# Designing a minibinder against archease

The target is archease from an unclassified Acidobacteriota bacterium.

Target sequence: MPFRFIDHTGDVGFELEGGTLAELLSEAVAAFACTLTDRERLGSAESRELELAAPAPDLLLHALLEELLYLFERDGFLAREGRMELAGERPWRLRARLAGECRDPQRLPLKLLVKGITYHQLAVAERDGGFHGRVLLDI

Starting binder: RRKLSKEDRERFIEYLSENYDLESERYIEKVRKDLGDDDFDEAEAYEDFSEKSREKYAEIIKKYLN

Predicted complex (target, then binder):
């Protein structure tokens, strides 16, 4: 199961699983879209390309989600999916190709208003030959 | 808790500082758009961002730099 929502005691966010860090980051895009809207109805005709760098995998996850939120706030763009290419570890460098659309509020109402991505309980850990991630959202 | 090398510690500090600056710029621009130029006060917006971000950044600093 690639992601699960956290909605417990006022904490909102999600947990992620991936066989690789790149797969975990791709699941983060999908989870974020599901958080904001009905992802099954989200199109993928528009694209964005991002380059990010961070000194640790959890900070890279945080940076990716912050960028997704920024694109939404600036342009209304919501990524349905993302393809991730990673290089290096000092720093971790990510090239992300996002596919989605700029939201039409009449067709795609928001489920949730997200104010920010927190560092609270932020984690990415390697276990059992894969990666597990956790992130909480400010709503 | 594993200690970072001096070089890695400097990389984390630089990253967090740059990220803070980026987030503050984006927050300030968002406030400007919401209020309009006549009601906007940049120093007040920055101070508001700083207050809201203190605990957020303190947590990640503690994880990696303490």
């Amino acid at each position: 199961m690639p992601f699960r929502f956290i909605d417990h005691t006022g904490d909102v966010g999600f947990e992620l699983e991936g066989g690789t860090l790149a797969e975990l980051l791709s699941e983060a895009v999908a989870a974020f879209a599901c958080t904001l809207t009905d992802r099954e109805r989200l199109g993928s005709a528009e694209s964005r390309e991002l380059e990010l760098a961070a000194p640790a995998p959890d900070l890279l996850l945080h940076a990716l989600l912050e960028e997704l939120l920024y694109l939404f706030e600036r342009d209304g763009f919501l990524a349905r999916e993302g393809r991730m290419e990673l290089a290096g570890e000092r720093p971790w460098r990510l090239r992300a190709r996002l596919a989605g659309e700029c939201r039409d509020p009449q067709r795609l109402p928001l489920k949730l208003l997200v104010k920010g991505i927190t560092y609270h309980q932020l984690a990415v850990a390697e276990r059992d030959g894969g990666f597990h991630g956790r992130v909480l959202l400010d709503i | 808790r594993r200690k970072l090398s001096k070089e890695d510690r400097e990389r984390f500090i630089e990253y967090l500082s740059e990220n803070y600056d980026l987030e503050s710029e984006r927050y300030i621009e968002k406030v400007r758009k919401d209020l309009g130029d006549d009601d906007f006060d940049e120093a007040e917006a920055y101070e508001d961002f700083s207050e809201k971000s203190r605990e957020k950044y303190a947590e990640i600093i503690k994880k990696y730099l303490n």

Every structure and outcome here is a computed prediction, with no measured affinity behind it.

## The P55 loop and its surroundings

Q: In the binder's first helix, D8 forms a salt bridge with target R90, and K30 with target E73. Would predicted binding be better or worse after D8→Y and K30→R?

A: Much worse, so the starting binder remains the working design. Y8 packs against target P55 and R90 and hydrogen-bonds to the P55 backbone, while R30 keeps its bridge. Binder F12 loses target A56 and binder E59 loses target H120, so the new contacts may come at the expense of fit elsewhere.

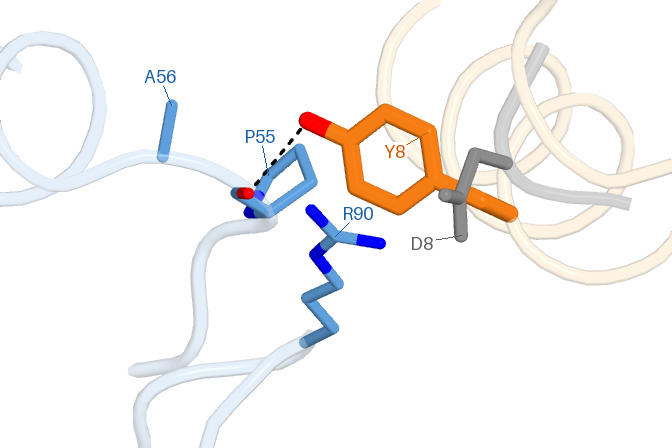
Binder D8→Y beside target P55, A56 and R90, with the old side chain gray, the new one orange and the target's residues blue. Dashes in these pictures mark polar contacts in a single prediction; the discussion ignores those that don't recur across predictions.

Q: Also in the first helix, F12 rests on target P55, A56 and L59, and E23 lies near the like charge of target E66. True or false: the F12→M, E23→M variant is predicted to outperform the working design.

A: True, and both swaps are carried forward. M12 still covers target P55 and L59, while M23 only grazes E66. Relief of charge repulsion is a plausible reason, though neither swap is tested alone.

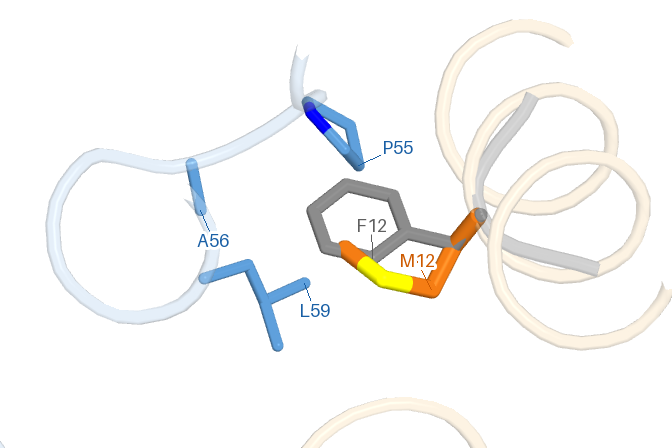
Binder F12→M beside target P55, A56 and L59.

Q: Y15, in the first helix, lies against target A54, P55 and L59. Y64, in the second, covers target A56, D58 and L59 and hydrogen-bonds to D58. Is Y15→K with Y64→R neutral for predicted binding?

A: No, it is highly detrimental, and the working design stands. No reliable bound arrangement emerges. Replacing both rings with charged chains probably suits this largely nonpolar patch poorly.

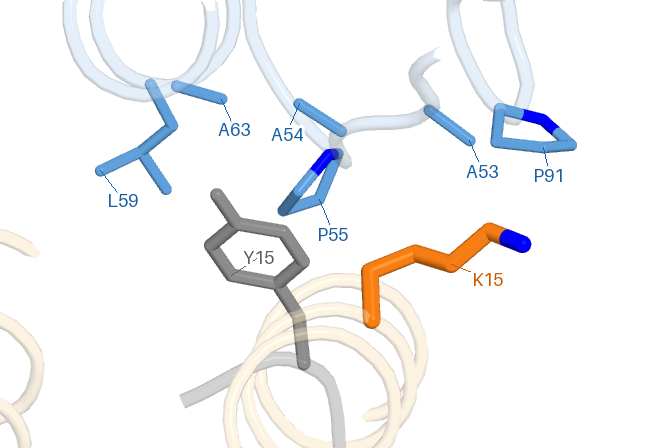
Binder Y15→K beside target A53, A54, P55, L59, A63 and P91.

Q: Binder M12 touches target P55 and L59, and Y64 has its hydrogen bond to target D58. Do M12→F and Y64→L make the modelled association less stable?

A: Yes, less stable, so neither is kept. F12 regains target A56, but L64 makes no lasting contact, and binder K56 loses a hydrogen bond to the backbone of target I117. Leucine may be too short to stand in for tyrosine, although undoing the earlier swap could also contribute.

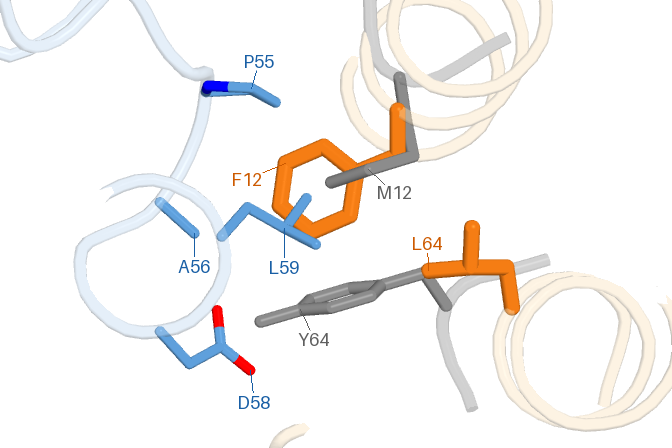
Binder M12→F and Y64→L beside target P55, A56, D58 and L59.

## The polar contacts around E66, H120 and R90

Q: Binder K30 pairs with target E73, while E59, in the second helix, packs against and hydrogen-bonds to target H120. In which direction do K30→Y and E59→T push predicted binding?

A: Nowhere much, and the working design is unchanged. Y30 has no consistent partner, and T59 rests on target Y119 instead. Both original polar contacts appear dispensable.

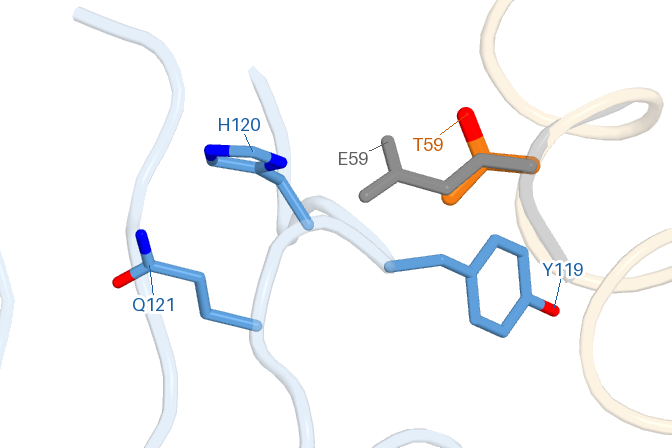
Binder E59→T beside target Y119, H120 and Q121.

Q: K56, in the binder's second helix, bridges to target E66, hydrogen-bonds to the I117 backbone and leans on Y119. Would predicted binding be better or worse after K56→M plus K30→H, which removes the lysine facing target E73?

A: Worse, apparently, and both are dropped. H30 makes no steady contact. M56 packs on target T118 and Y119 but cannot pair with E66. Binder M23 gains contact with target E66, and E59 with the Q121 backbone. Since K30 seemed dispensable earlier, losing the charge at 56 is the likelier cause.

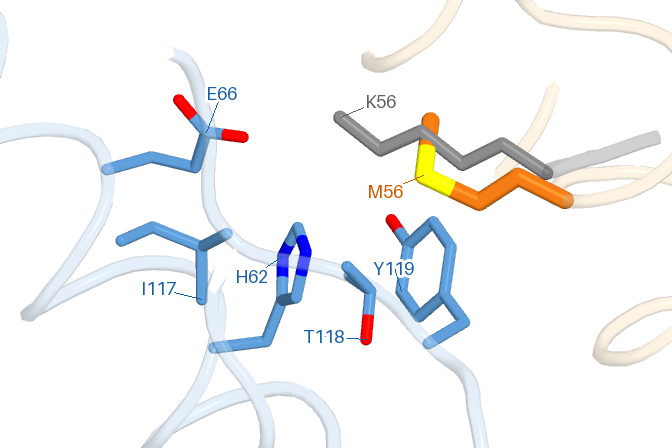
Binder K56→M beside target H62, E66, I117, T118 and Y119.

Q: In the first helix, R11 sits near the like charge of target R90, and R26 bridges to target E67 while lying against Y70. True or false: the R11→A, R26→K variant is expected to bind better than the working design.

A: False, it would underperform badly and is set aside. A11 has no regular contact, but K26 keeps both partners, and binder M23 and E59 gain the same contacts as in the previous variant. The contacts do not explain this drop.

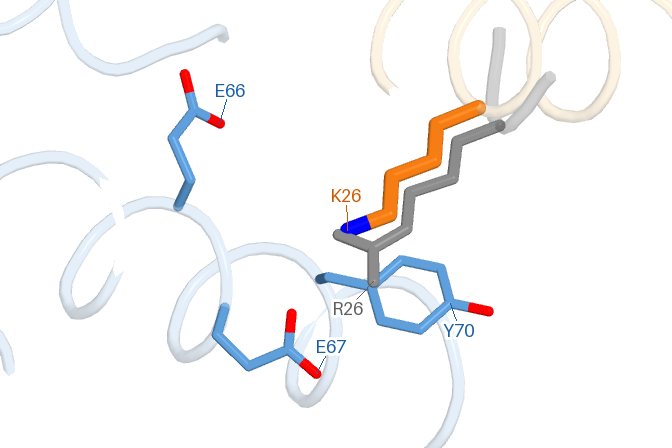
Binder R26→K beside target E66, E67 and Y70.

Q: In the second helix, S50 has no steady partner and E59 engages target H120. Is S50→R with E59→D neutral for predicted binding?

A: Yes, roughly neutral, so the working design stays. R50 finds no partner either, and the shorter D59 still hydrogen-bonds to target H120. Binder K56 loses its bond to the target I117 backbone, which suggests that bond matters little.

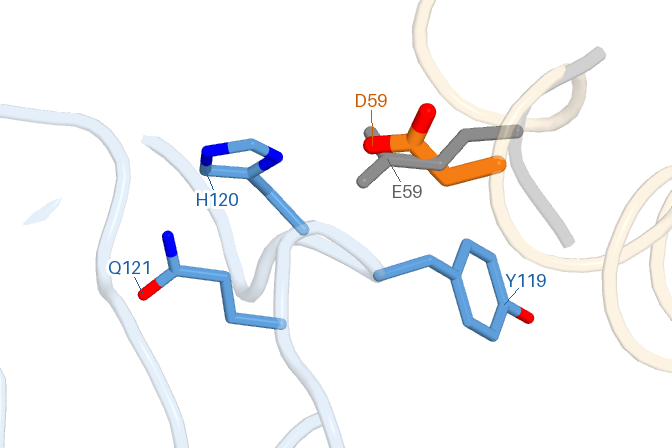
Binder E59→D beside target Y119, H120 and Q121.

Q: Binder D8 pairs with target R90, and L22, further along the first helix, just brushes target E67. Do D8→K and L22→R make the modelled association less stable?

A: Yes, far less stable, and neither is kept. K8 has no steady contact, and R22 still only brushes E67. Binder N19 and Y57 let go of target Y119, and K56 of target I117. A positive charge facing R90 may unsettle the wider interface.

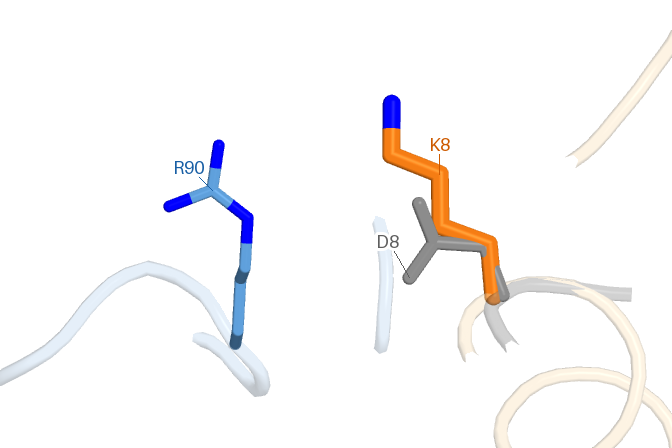
Binder D8→K beside target R90.

Q: In which direction does predicted binding move if D8→K, opposite target R90, comes instead with E59→R, opposite target H120?

A: Downward, though less steeply, and the working design holds. Neither new side chain settles on the target, and the same contacts with Y119 and I117 disappear. That repetition points toward the shared K8, without isolating it.

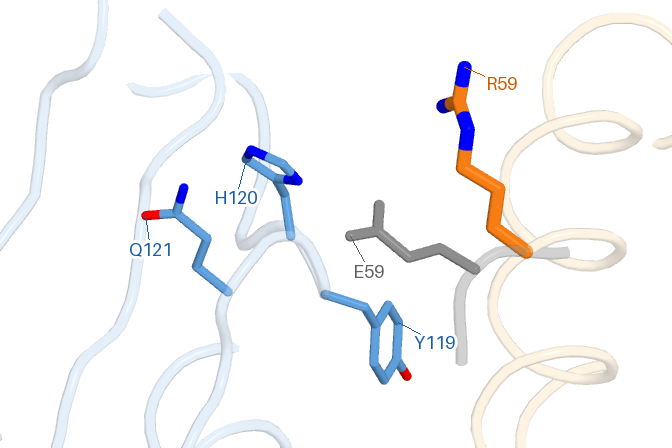
Binder E59→R beside target Y119, H120 and Q121.

Q: In the first helix, S5 makes no lasting contact and N19 hydrogen-bonds to target Y119. Would predicted binding be better or worse after S5→L and N19→E?

A: Worse, so both are discarded. L5 remains unengaged. E19 keeps the hydrogen bond but brings negative charge near target E66. Binder K56 loses target E66 and I117, and Y57 loses target Y119. The added acid probably disturbs this already acidic site.

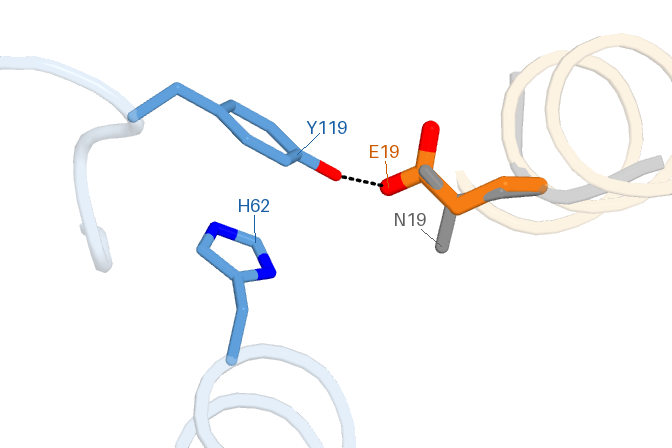
Binder N19→E beside target H62 and Y119.

## The surface around L59 and its flanks

Q: Binder Y15 covers target A54, P55 and L59, while I60, in the second helix, touches target L59 and Y119. True or false: the Y15→M, I60→Y variant is predicted to outperform the working design.

A: False, the two would roughly tie, and the working design is retained. The binder sits differently, with M15 on target A53, A54, P55 and P91. Y60 covers target A56, D58 and L59 and hydrogen-bonds to D58. These uncharged side chains seem to find a comparable alternative fit.

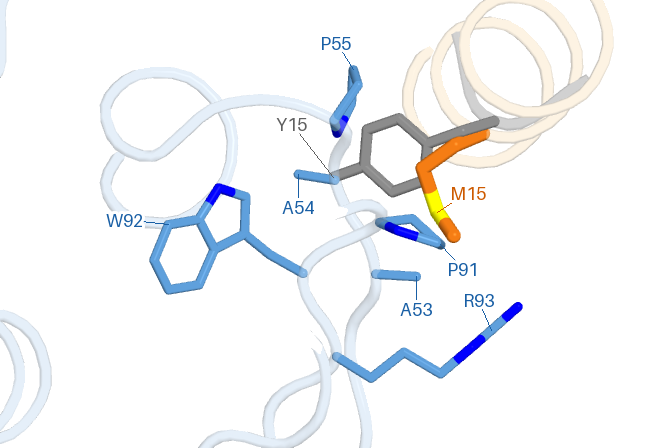
Binder Y15→M beside target A53, A54, P55, P91, W92 and R93, with the old binder laid onto the new pose.

Q: Binder M12 and Y15 both lie on target P55 and L59. Is M12→L with Y15→D neutral for predicted binding?

A: No, it is severely detrimental, and both are rejected. The binder shifts, leaving L12 skimming target P55 and D15 resting against it, with neither on L59. A short, charged aspartate is probably a poor cover for this nonpolar surface.

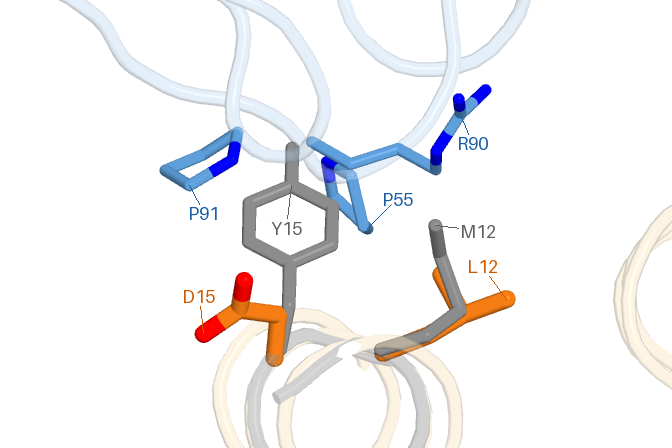
Binder Y15→D and M12→L beside target P55, R90 and P91, with the old binder laid onto the new pose.

Q: Binder D8 bridges to target R90, while R26 bridges to target E67 and lies along Y70. Do D8→T and R26→Q make the modelled association less stable?

A: Yes, much less stable, so the working design stays. The variant cannot be placed on the target with confidence. Removing charge pairs at both ends of the helix may be responsible, but their shares cannot be separated.

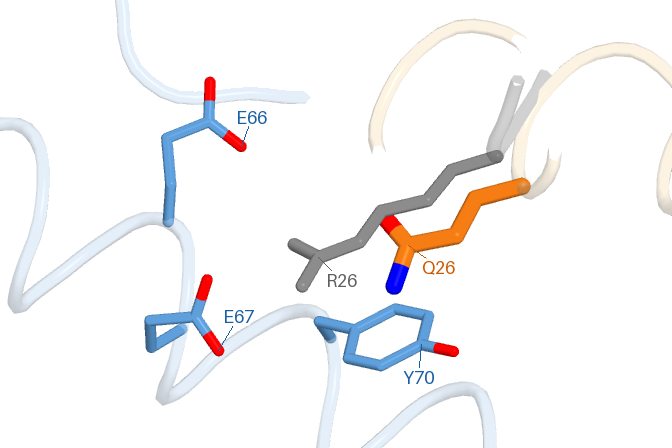
Binder R26→Q beside target E66, E67 and Y70, with the variant laid onto the earlier design's pose.

Q: Binder K56 pairs with target E66, and Y64 hydrogen-bonds to target D58. In which direction do K56→V and Y64→F push predicted binding?

A: Downward, and neither is adopted. V56 touches only target Y119. F64 still packs on target D58 and L59 but lacks the hydroxyl for a hydrogen bond. Binder N19 and Y57 also lose target Y119, and E59 stops packing on target H120. Either missing polar group could account for the decline.

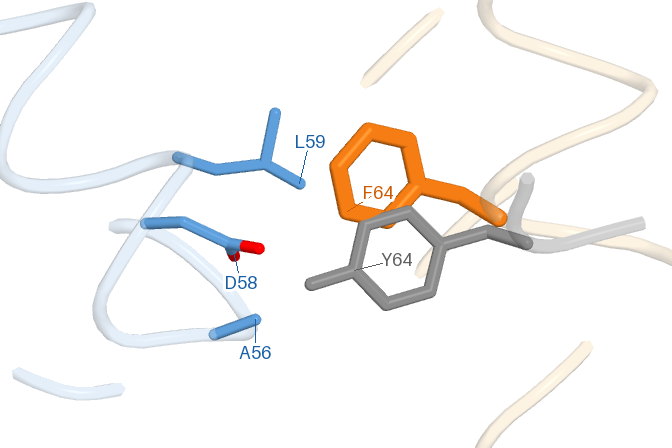
Binder Y64→F beside target A56, D58 and L59.

Q: Binder D8 pairs with target R90, and I60 touches target L59 and Y119. Would predicted binding be better or worse after D8→W and I60→Y?

A: Better, and both join the working design. W8 lightly touches target P55 and A56, while Y60 keeps L59 and Y119. Binder R11 now packs on target P55, and N19 and M23 engage target E66. Binder K56 and E59 lose hydrogen bonds to target I117 and H120, and K63 loses its bridge to target D58. Fuller packing may outweigh these losses, though neither swap can take sole credit. The R90 salt bridge is evidently not essential.

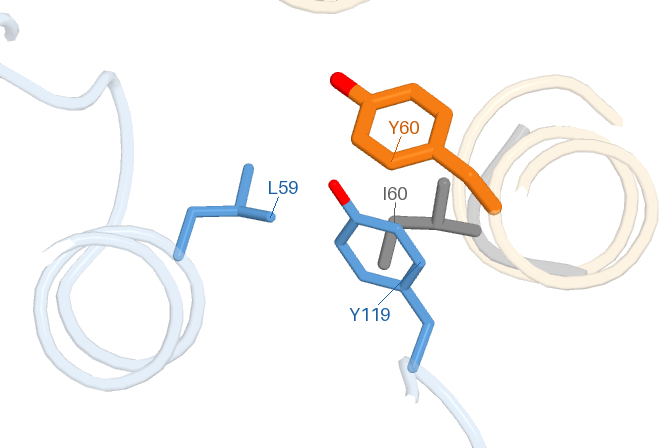
Binder I60→Y beside target L59 and Y119.

Q: Binder Y15 lies on target A54, P55 and L59, and Y64 packs on target D58 and L59, hydrogen-bonding to D58. True or false: the Y15→R, Y64→N variant is expected to outperform the working design.

A: False, it would fall far short and is not kept. No trustworthy bound structure emerges. As before, stripping both rings from around target L59 probably removes the core packing.

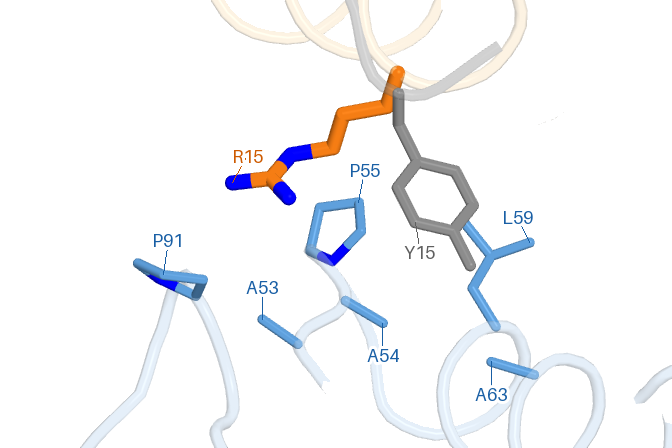
Binder Y15→R beside target A53, A54, P55, L59, A63 and P91, with the variant laid onto the earlier design's pose.

## What the target wants from a binder

The best design carries D8→W, F12→M, E23→M and I60→Y. It has a confidently modelled interface and is predicted to bind far better than the starting binder.

Final binder: RRKLSKEWRERMIEYLSENYDLMSERYIEKVRKDLGDDDFDEAEAYEDFSEKSREKYAEYIKKYLN

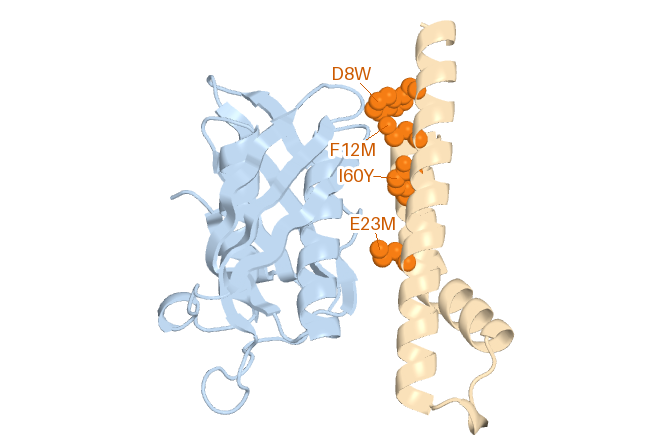
The whole final complex, with the target pale blue, the binder pale orange and side chains that differ from the start as orange spheres.

The predictions favor large, uncharged side chains over target P55 and L59, supplied by binder M12, Y15, Y60 and Y64. Methionine is tolerated at 15 alongside Y60, in a different pose. Tyrosine is preferred at 64, where it both packs and hydrogen-bonds to target D58.

Around target E66 and E67, they favor neutral residues at binder positions 19 and 23, lysine at 56 and arginine at 26. Binder K56, Y57 and Y60 also cover target Y119. Positions 30, 50 and 59 look more permissive, while position 8 resists a simple rule: tryptophan appears in an improved variant and tyrosine in a much poorer one.

Because the swaps come in pairs, each preference is an inference. The predictions argue against charge at binder position 15, lysine at 8, acids near target E66, and giving up R26, K56 or Y64.